# Fitting an antibody to a bacterial transcriptional regulator

A tyrosine sits at the end of a helix in this bacterial transcriptional regulator, with small residues on either side and charged ones nearby. An antibody Fv is modelled against this surface. Every structure and binding outcome here comes from prediction rather than experiment.

Target sequence: MANEICPVRDVIARISDKWSILSIYALGAYGKLRFSELIHKIDGISHRMLTVTLRNLEGDGYIKRTVYAEVPPRVDYELTELGRSLMQELSGIIGWAEKNGKEILAFRNKK

Starting antibody: VH: EVKLVESGGGLVKPGGSLKLSCTASGIKLSSYVMSWVRQIPEKRLEWVASIKFTGSTYYPDSVKGRFTISRDNVRNILYLQMSSLRSEDTALYYCARTGNDSYWGQGTLVTVSS VL: DIVMTQAAFSNPVTLGTSASISCRSTKSIDDSNGFNNLYWYLQKPGQSPQLLIYQLSNLASGVPDRFSSSGSGTDFTLRISRVEAEDVGVYYCAQIDEFSATFGGGTKLEIK

Computed backbone of the complex, before any changes:
């Protein structure tokens, strides 16, 4: 067990970045969103960074990309069942950070 | 299929308390921002409480301090604890998801009357 | 605080013609990027509200394309082309953010 490549470490590594967490959170909070709506909901993310983030999340099965035949084509993103279960686990950590953030910052600022 | 079923409504005197329940199937409530929305007998809709995935709760000033939204993640039940009830709180209370993937129950009636 | 205002009744329309329902907010509901959190709901008699339009102009799942919505800032319009008998009900506009909502008073669609 300890010496094998653990799927746990790989799964955690691919979702541990700020943009993945914020993308999952936005889709959880608002429901399905277009790319431009996600850019708007995620402060500071670039078009390139969101493109990479959504591709990785889709590749791991956390989000579903749906293309509609319109002019111009509409593309919607939404959480899968797996994505929603991940979002719930992440929300526990986010809630913990909200609760403890002032204390953590106070320790950090004790130089 | 998503189904939300509210219960616990009834007649209560002013100043009284009542706890509403919303039993959900087809979704896991802890994965959504969930809300209570009431409909006043004259068909006006009013949001009265929300709970986020993190457990954080939000209320309009009209009910703040009197209403408490909560969630039992194991039983998949959303609650609204109402206290210090007033005649103005008389309404049909919906358990709802109001975002881009909208779901609503059928409502439970709360009547506040002497 | 934002107030959403609607007339209680639409102008009566003949089946198969178009109808328009107006909604006005007391403050702009466009965000800093011009993105709009306007929603439209239909409540048919004896039913719960159902979502028609989200974020100004996007049709909800299963809503026919004869429904459309437009507007900006404080003034918004829902348009129904080719009104059908099944469209009877009360139409609500709403401003909805991550965790709160403000609804208009509703507009009852009248058919001649």
């Amino acid at each position: 067990m300890a010496n094998e490549i653990c799927p746990v470490r790989d799964v955690i590594a691919r979702i541990s970045d700020k943009w993945s967490i914020l993308s999952i959170y936005a889709l959880g909070a608002y429901g399905k969103l277009r790319f431009s709506e996600l850019i708007h909901k995620i402060d500071g993310i670039s078009h390139r960074m969101l493109t990479v983030t959504l591709r990785n999340l889709e590749g791991d099965g956390y989000i579903k990309r749906t293309v509609y035949a319109e002019v111009p084509p509409r593309v919607d993103y939404e959480l899968t069942e797996l994505g929603r279960s991940l979002m719930q686990e992440l929300s526990g950590i986010i809630g913990w950070a909200e609760k403890n953030g002032k204390e953590i910052l106070a320790f950090r600022n004790k130089k | 299929e998503v189904k939300l079923v509210e219960s616990g409504g009834g007649l209560v005197k002013p100043g009284g308390s009542l706890k509403l329940s919303c039993t959900a199937s087809g979704i896991k409530l802890s994965s959504y921002v969930m809300s209570w929305v009431r409909q006043i007998p004259e068909k006006r809709l009013e949001w009265v409480a929300s709970i986020k995935f993190t457990g954080s709760t939000y209320y309009p000033d009209s009910v703040k301090g009197r209403f408490t939204i909560s969630r039992d993640n194991v039983r998949n039940i959303l609650y609204l604890q109402m206290s210090s009830l007033r005649s103005e709180d008389t309404a049909l209370y919906y358990c709802a998801r109001t975002g881009n993937d909208s779901y609503w129950g059928q409502g439970t009636l709360v009547t506040v009357s002497s | 605080d934002i107030v959403m205002t609607q007339a209680a009744f639409s102008n009566p329309v003949t089946l198969g013609t178009s109808a328009s329902i107006s909604c006005r907010s007391t403050k702009s509901i466009d965000d800093s990027n011009g993105f709009n959190n306007l929603y439209w709901y239909l409540q048919k008699p004896g039913q719960s509200p159902q979502l028609l339009i989200y974020q100004l102009s996007n049709l909800a799942s299963g809503v026919p394309d004869r429904f459309s919505s437009s507007g900006s800032g404080t003034d918004f319009t829902l348009r129904i082309s080719r009104v059908e008998a099944e469209d009877v009900g009360v139409y609500y506009c709403a401003q909805i953010d991550e965790f709160s909502a403000t609804f208009g008073g509703g507009t009852k669609l009248e058919i001649k």

The prefixes H: and L: mark the heavy and light chains, each numbered sequentially, and target residues carry no prefix. The tyrosine is Y30. Each round makes substitutions in the best design so far and is compared with it.

## The heavy-chain loops and the target's helices

What does H:F53M/L:D30T do to the starting design? Computed binding goes up, and both substitutions are kept. In CDR-H2, methionine lies against Y25, G28, A29 and M87 as phenylalanine did, though it loses contact with S91 in this model. A flexible chain may fit this largely nonpolar patch better than a rigid ring. Position L:30, in CDR-L1, has no lasting target contact either way, but its share of the gain cannot be separated.

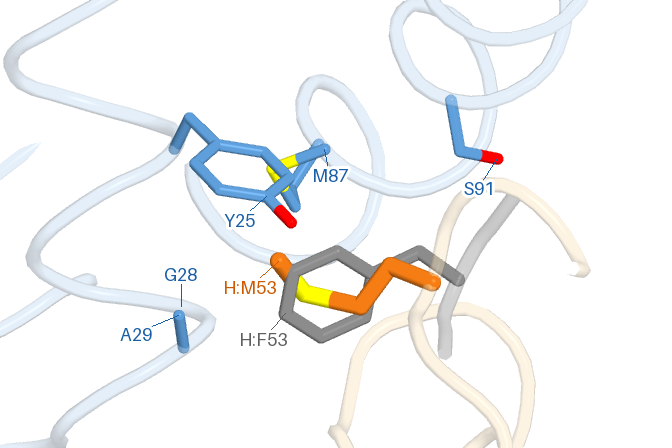
H:F53M beside Y25, G28, A29, M87 and S91, with the old side chain gray, the new one orange and target residues blue. Throughout, dashed lines are the polar contacts of just the one model drawn; the text follows the consensus of the predictions, so the two can differ.

How does H:S31Q/H:V33I/H:G99L fare? Computed binding goes up sharply, and all three carry forward. In CDR-H1, glutamine keeps serine's contacts with R84 and Q88 and adds a hydrogen bond to Q88, while isoleucine rests on A29 as valine did. In CDR-H3, leucine presses against Y30, which glycine only grazed. The added hydrogen bond and the nonpolar cover for the ring are both plausible contributors.

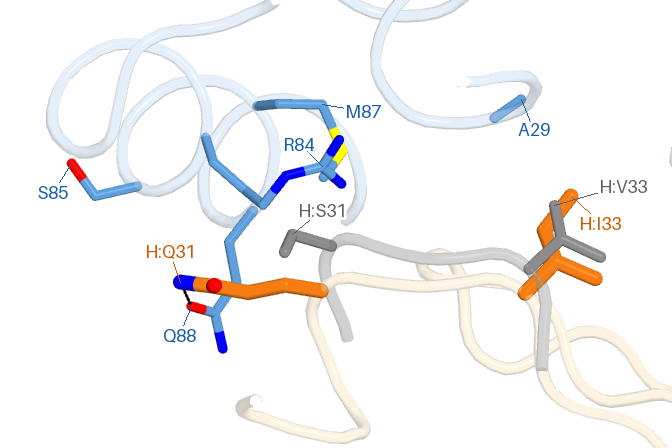
H:S31Q and H:V33I with A29, R84, M87 and Q88.

What happens with H:M53S alone? Computed binding goes down, so methionine stays. Serine retains the backbone hydrogen bond to S91 and still touches M87, but no longer reaches Y25, G28 or A29. With nothing else changed, the lost packing is the likely cost.

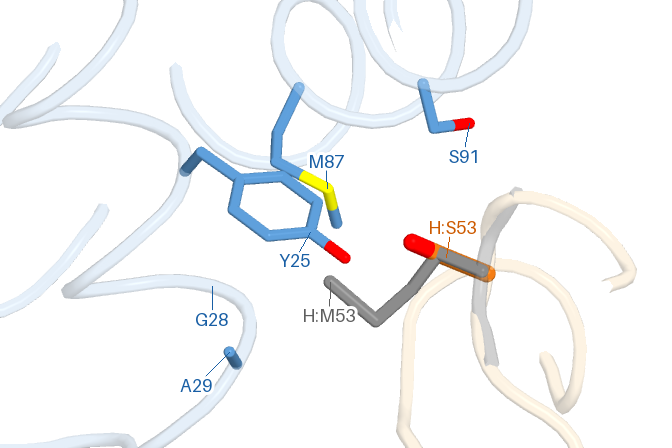
H:M53S among Y25, G28, A29, M87 and S91.

## Around the rim of the site

What comes of H:T54V/H:D101G/L:N58L? A steep drop in computed binding rules the set out. Valine keeps threonine's packing on Y25, S91 and I94 but leaves G95. Glycine gives up aspartate's glancing contacts with Y30, G31 and R84. In CDR-L2, leucine cannot make asparagine's hydrogen bonds to R34 and E37. Each substitution removes a polar group, and any could be responsible.

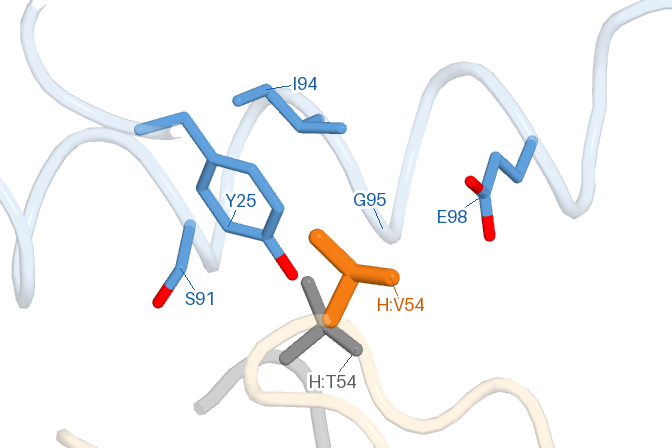
H:T54V near Y25, S91, I94, G95 and E98.

Where does H:R97F/H:N100H/L:F35L lead? Computed binding goes down a long way, and none is kept. Phenylalanine loses arginine's hydrogen bond to the A29 backbone. Histidine lies against Y30 and G31 without asparagine's bonds to the backbone of Y30 and K32. In CDR-L1, leucine still meets E37, H40 and K41 but loses Y30. The combined loss of hold around the helix end probably explains the fall.

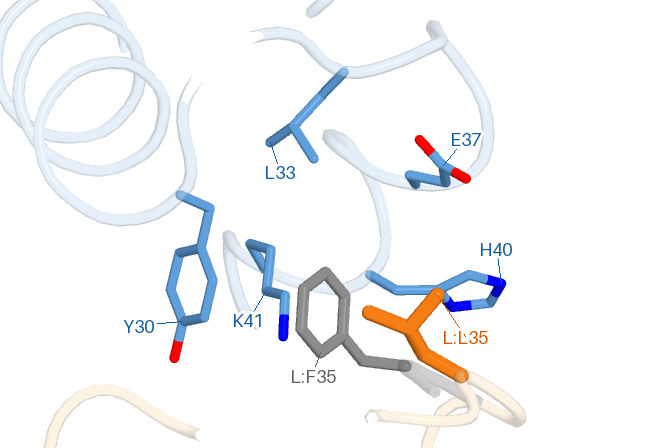
L:F35L with Y30, L33, E37, H40 and K41.

What is the effect of H:T54S/H:D101I? Computed binding goes down, and the pair is discarded. Serine makes hydrogen bonds with Y25 and E98, but of threonine's packing on Y25, S91, I94 and G95, only I94 remains. Isoleucine settles against G31, while H:N100 and L:E98 each lose a hydrogen bond to Y30. The new polar contacts apparently do not repay these losses.

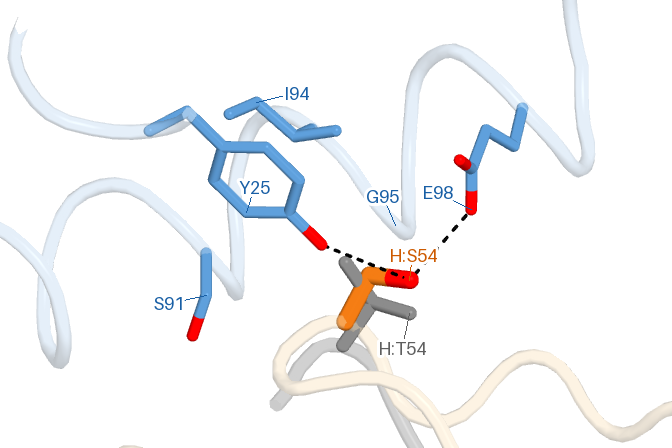
H:T54S beside Y25, S91, I94, G95 and E98.

And H:T54N/L:Y39E? Down goes computed binding, by a wide margin, so neither is adopted. The complex cannot be placed reliably, leaving no new contacts to interpret. Asparagine replaces a threonine that sat snugly against the helix bearing I94, and glutamate puts a charge where a CDR-L1 ring brushed Y30. Either might unsettle the interface.

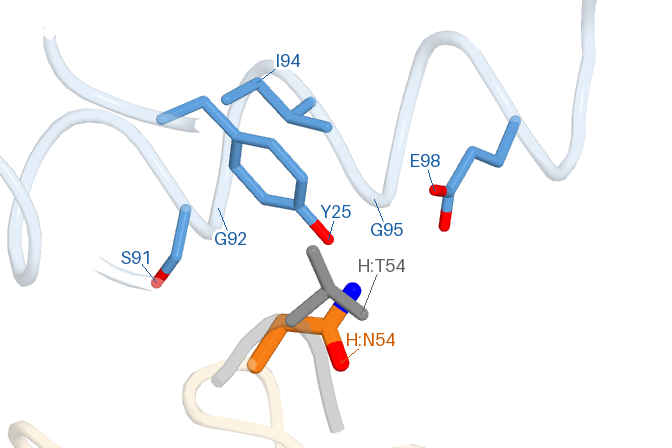
H:T54N with Y25, S91, I94, G95 and E98.

How does the design respond to H:M53L/H:S56N/L:N58H? Computed binding goes down heavily, and the set is dropped. Leucine touches G28 and M87 but loses Y25, A29 and the bond to S91. The other two preserve their hydrogen bonds, H:N56 to E98 and L:H58 to R34 and E37. Branched leucine may fit less well than methionine, although H:N100 also loses contact with Y30 and no single cause is isolated.

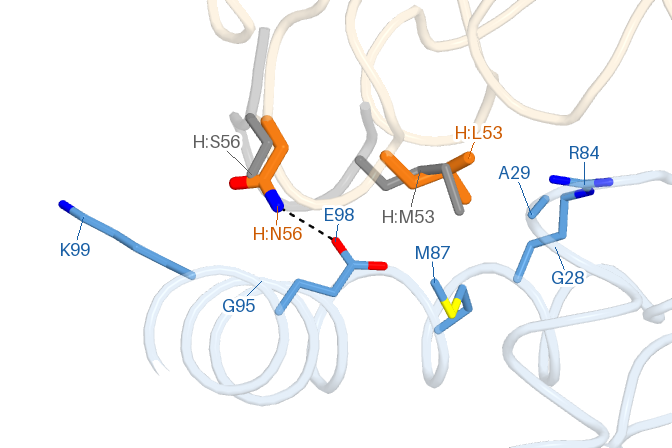
H:M53L and H:S56N near G28, A29, M87 and E98.

## The loops around Y30

What follows from H:S30T/H:N100V/H:D101T? Computed binding holds about level, and the best design so far stands. In CDR-H1, threonine keeps the hydrogen bond to Q88 and adds packing there. Valine trades asparagine's bonds to Y30 and K32 for contact with G31, and H:T101 makes no lasting contact. Gains may offset losses, but the H:N100 hydrogen bonds seem dispensable in this combination.

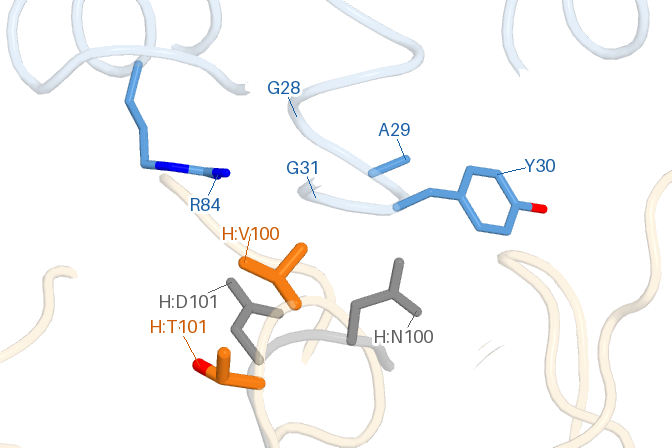
H:N100V and H:D101T near Y30, G31 and R84, with the old binder superimposed on the new pose.

What about L:G34R/L:Y39D/L:N58T? Computed binding goes down, and all three are set aside. Threonine preserves the hydrogen bonds to R34 and E37. Arginine only skims Y30, where glycine skimmed H40, and aspartate loses tyrosine's faint contact with Y30. Nearby, L:N33 stops packing on H40. The two new charges find no partners on the target and may disturb CDR-L1.

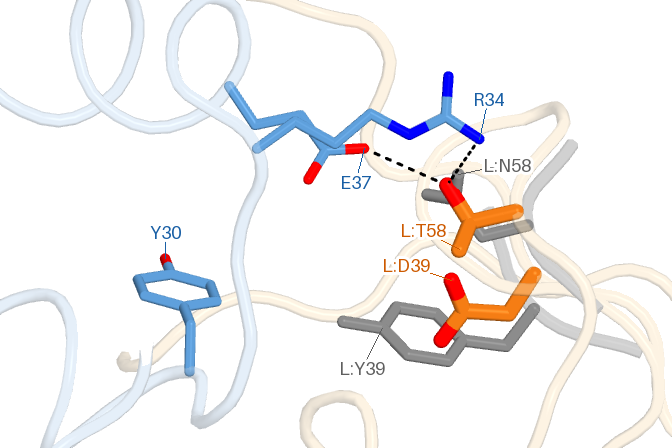
L:N58T and L:Y39D with Y30, R34 and E37.

What does L:N37Y do by itself? Computed binding goes up, making this the best design so far. Asparagine at this CDR-L1 position hardly reached Y30, whereas tyrosine packs against it and forms a hydrogen bond with K41. L:N33 also gains a bond to the H40 backbone. The gain belongs to this substitution, probably because a ring with a polar tip suits an aromatic neighbor next to a lysine.

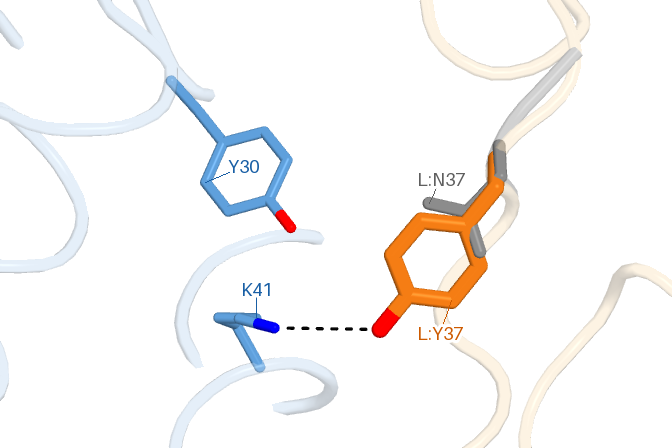
L:N37Y beside Y30 and K41.

How does L:I96V/L:F99Y/L:S100T turn out? Computed binding goes down markedly, and the original residues remain. None of these CDR-L3 positions has a persistent target contact before or after, so direct contacts do not explain the result. Elsewhere, H:N100 loses a bond to Y30, L:G34 loses one to H40, and L:F35 leaves L33. These conservative changes may shift the loops that do touch the target.

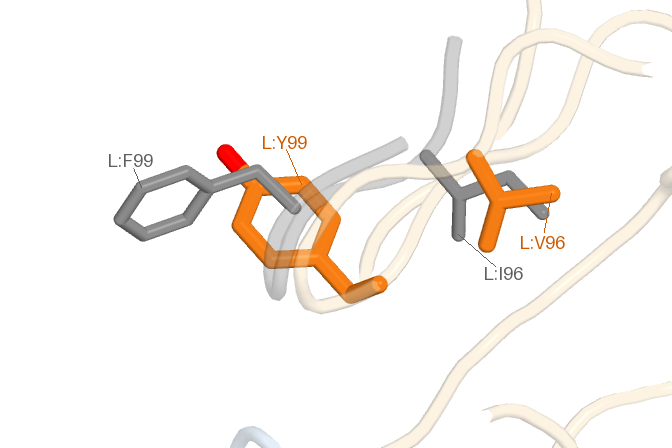
L:I96V and L:F99Y, with no target residue close enough to be drawn.

## The heavy chain from R84 to E98

What results from H:Y32I/H:D101Y/L:E98S? The set is rejected, as computed binding goes down steeply. Isoleucine loses tyrosine's packing on R84. Serine keeps a backbone bond to Y30 and packs against it, but cannot form glutamate's salt bridge with K41. H:Y101 gains contact with G31 and K32 and a hydrogen bond to E78, yet L:Y37 comes away from Y30. The new contacts seem a poor exchange for the old.

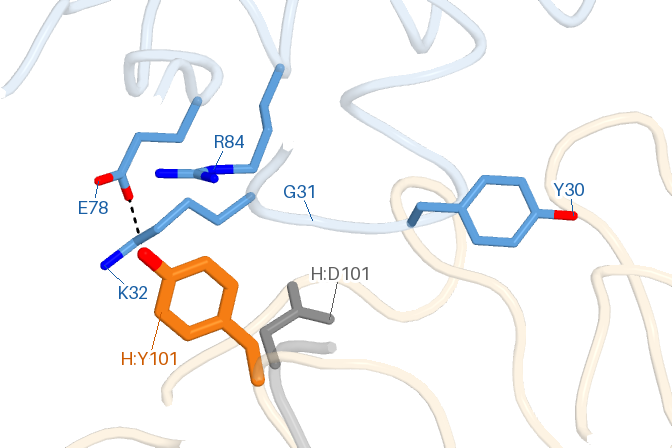
H:D101Y among Y30, G31, K32, E78 and R84.

What does H:I33Y/H:D101N bring? Computed binding goes down, so neither carries forward. Tyrosine loses isoleucine's contact with A29, and asparagine loses aspartate's light contacts. H:R97 and H:N100 also give up bonds to the backbone of A29 and Y30. The ring may be too bulky here, though removing a negative charge near R84 could also matter.

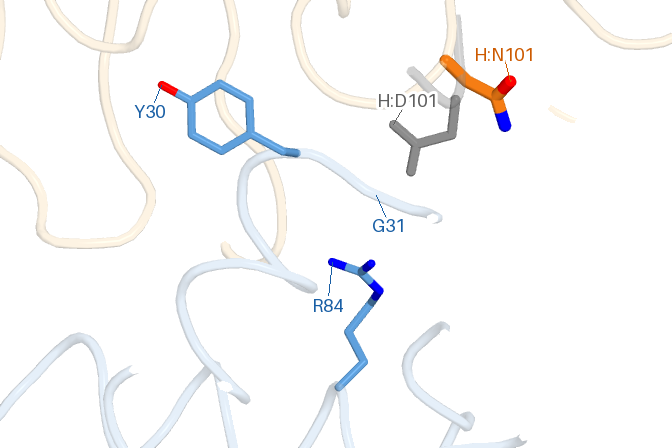
H:D101N near Y30, G31 and R84.

How does H:K52R/H:T98L/L:D97N compare? Computed binding goes up, and all three are kept. In CDR-H2, arginine maintains lysine's salt bridge with the target's E98 and adds a hydrogen bond to Y25, as its broad guanidinium group allows. H:Y32 gains a bond to R84, while H:S56 loses its bond to E98. Position H:98 stays clear of the target and L:97 still only brushes Y30. Arginine offers the most direct explanation, but is not tested alone.

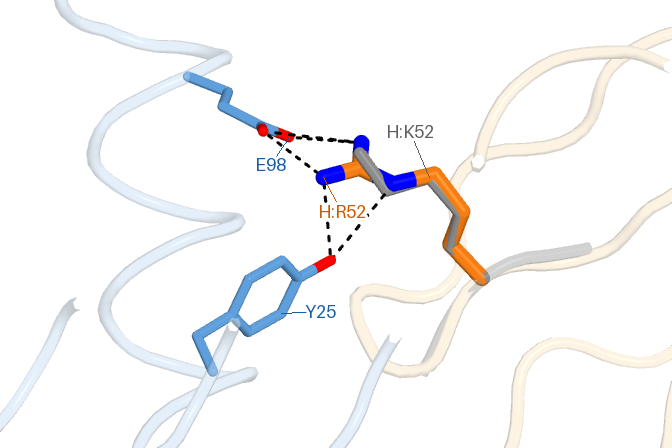
H:K52R with Y25 and E98.

## What the target asks of a binder

The best design overall carries H:S31Q/H:V33I/H:K52R/H:F53M/H:T98L/H:G99L/L:D30T/L:N37Y/L:D97N. Its computed binding is far above that of the start, and its interface is predicted with confidence.

Final antibody: VH: EVKLVESGGGLVKPGGSLKLSCTASGIKLSQYIMSWVRQIPEKRLEWVASIRMTGSTYYPDSVKGRFTISRDNVRNILYLQMSSLRSEDTALYYCARLLNDSYWGQGTLVTVSS VL: DIVMTQAAFSNPVTLGTSASISCRSTKSITDSNGFNYLYWYLQKPGQSPQLLIYQLSNLASGVPDRFSSSGSGTDFTLRISRVEAEDVGVYYCAQINEFSATFGGGTKLEIK

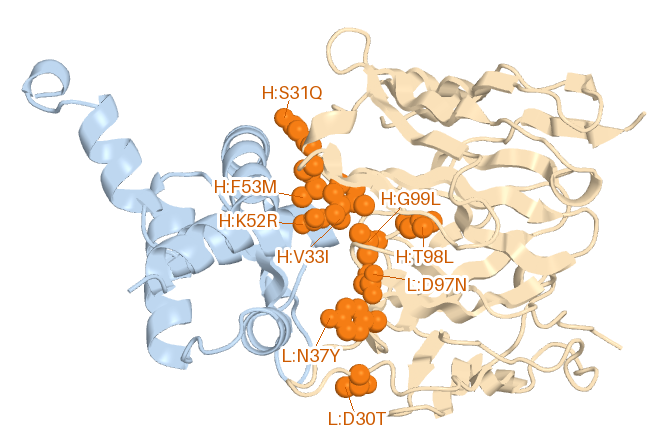
The whole final complex, with the target pale blue, the binder pale orange and side chains that differ from the start shown as orange spheres.

The predictions favor surrounding Y30 with nonpolar and aromatic side chains: H:L99, L:F35 and L:Y37. On the patch formed by Y25, A29 and M87, they favor long, flexible H:M53, with H:I33 against A29 and compact H:T54 against I94. The evidence is clearest for H:M53 and L:Y37, the positions tested singly.

Around this center, the favored designs supply polar partners. H:R52 meets Y25 and E98, H:Q31 and H:Y32 meet Q88 and R84, L:E98 pairs with K41, and L:N58 bonds to R34 and E37. H:R97 and H:N100 reach the backbone at the helix end, though H:N100 appears replaceable. H:D101 forms a salt bridge with R84 in the final model, and no set that replaces it improves computed binding.

The predictions argue against shrinking H:53 to serine. Less firmly, since these changes come in groups, they discourage replacing H:T54, putting a ring at H:33, adding unpartnered charges to CDR-L1, and altering the CDR-L3 residues L:I96, L:F99 and L:S100, which may support the interface without touching the target.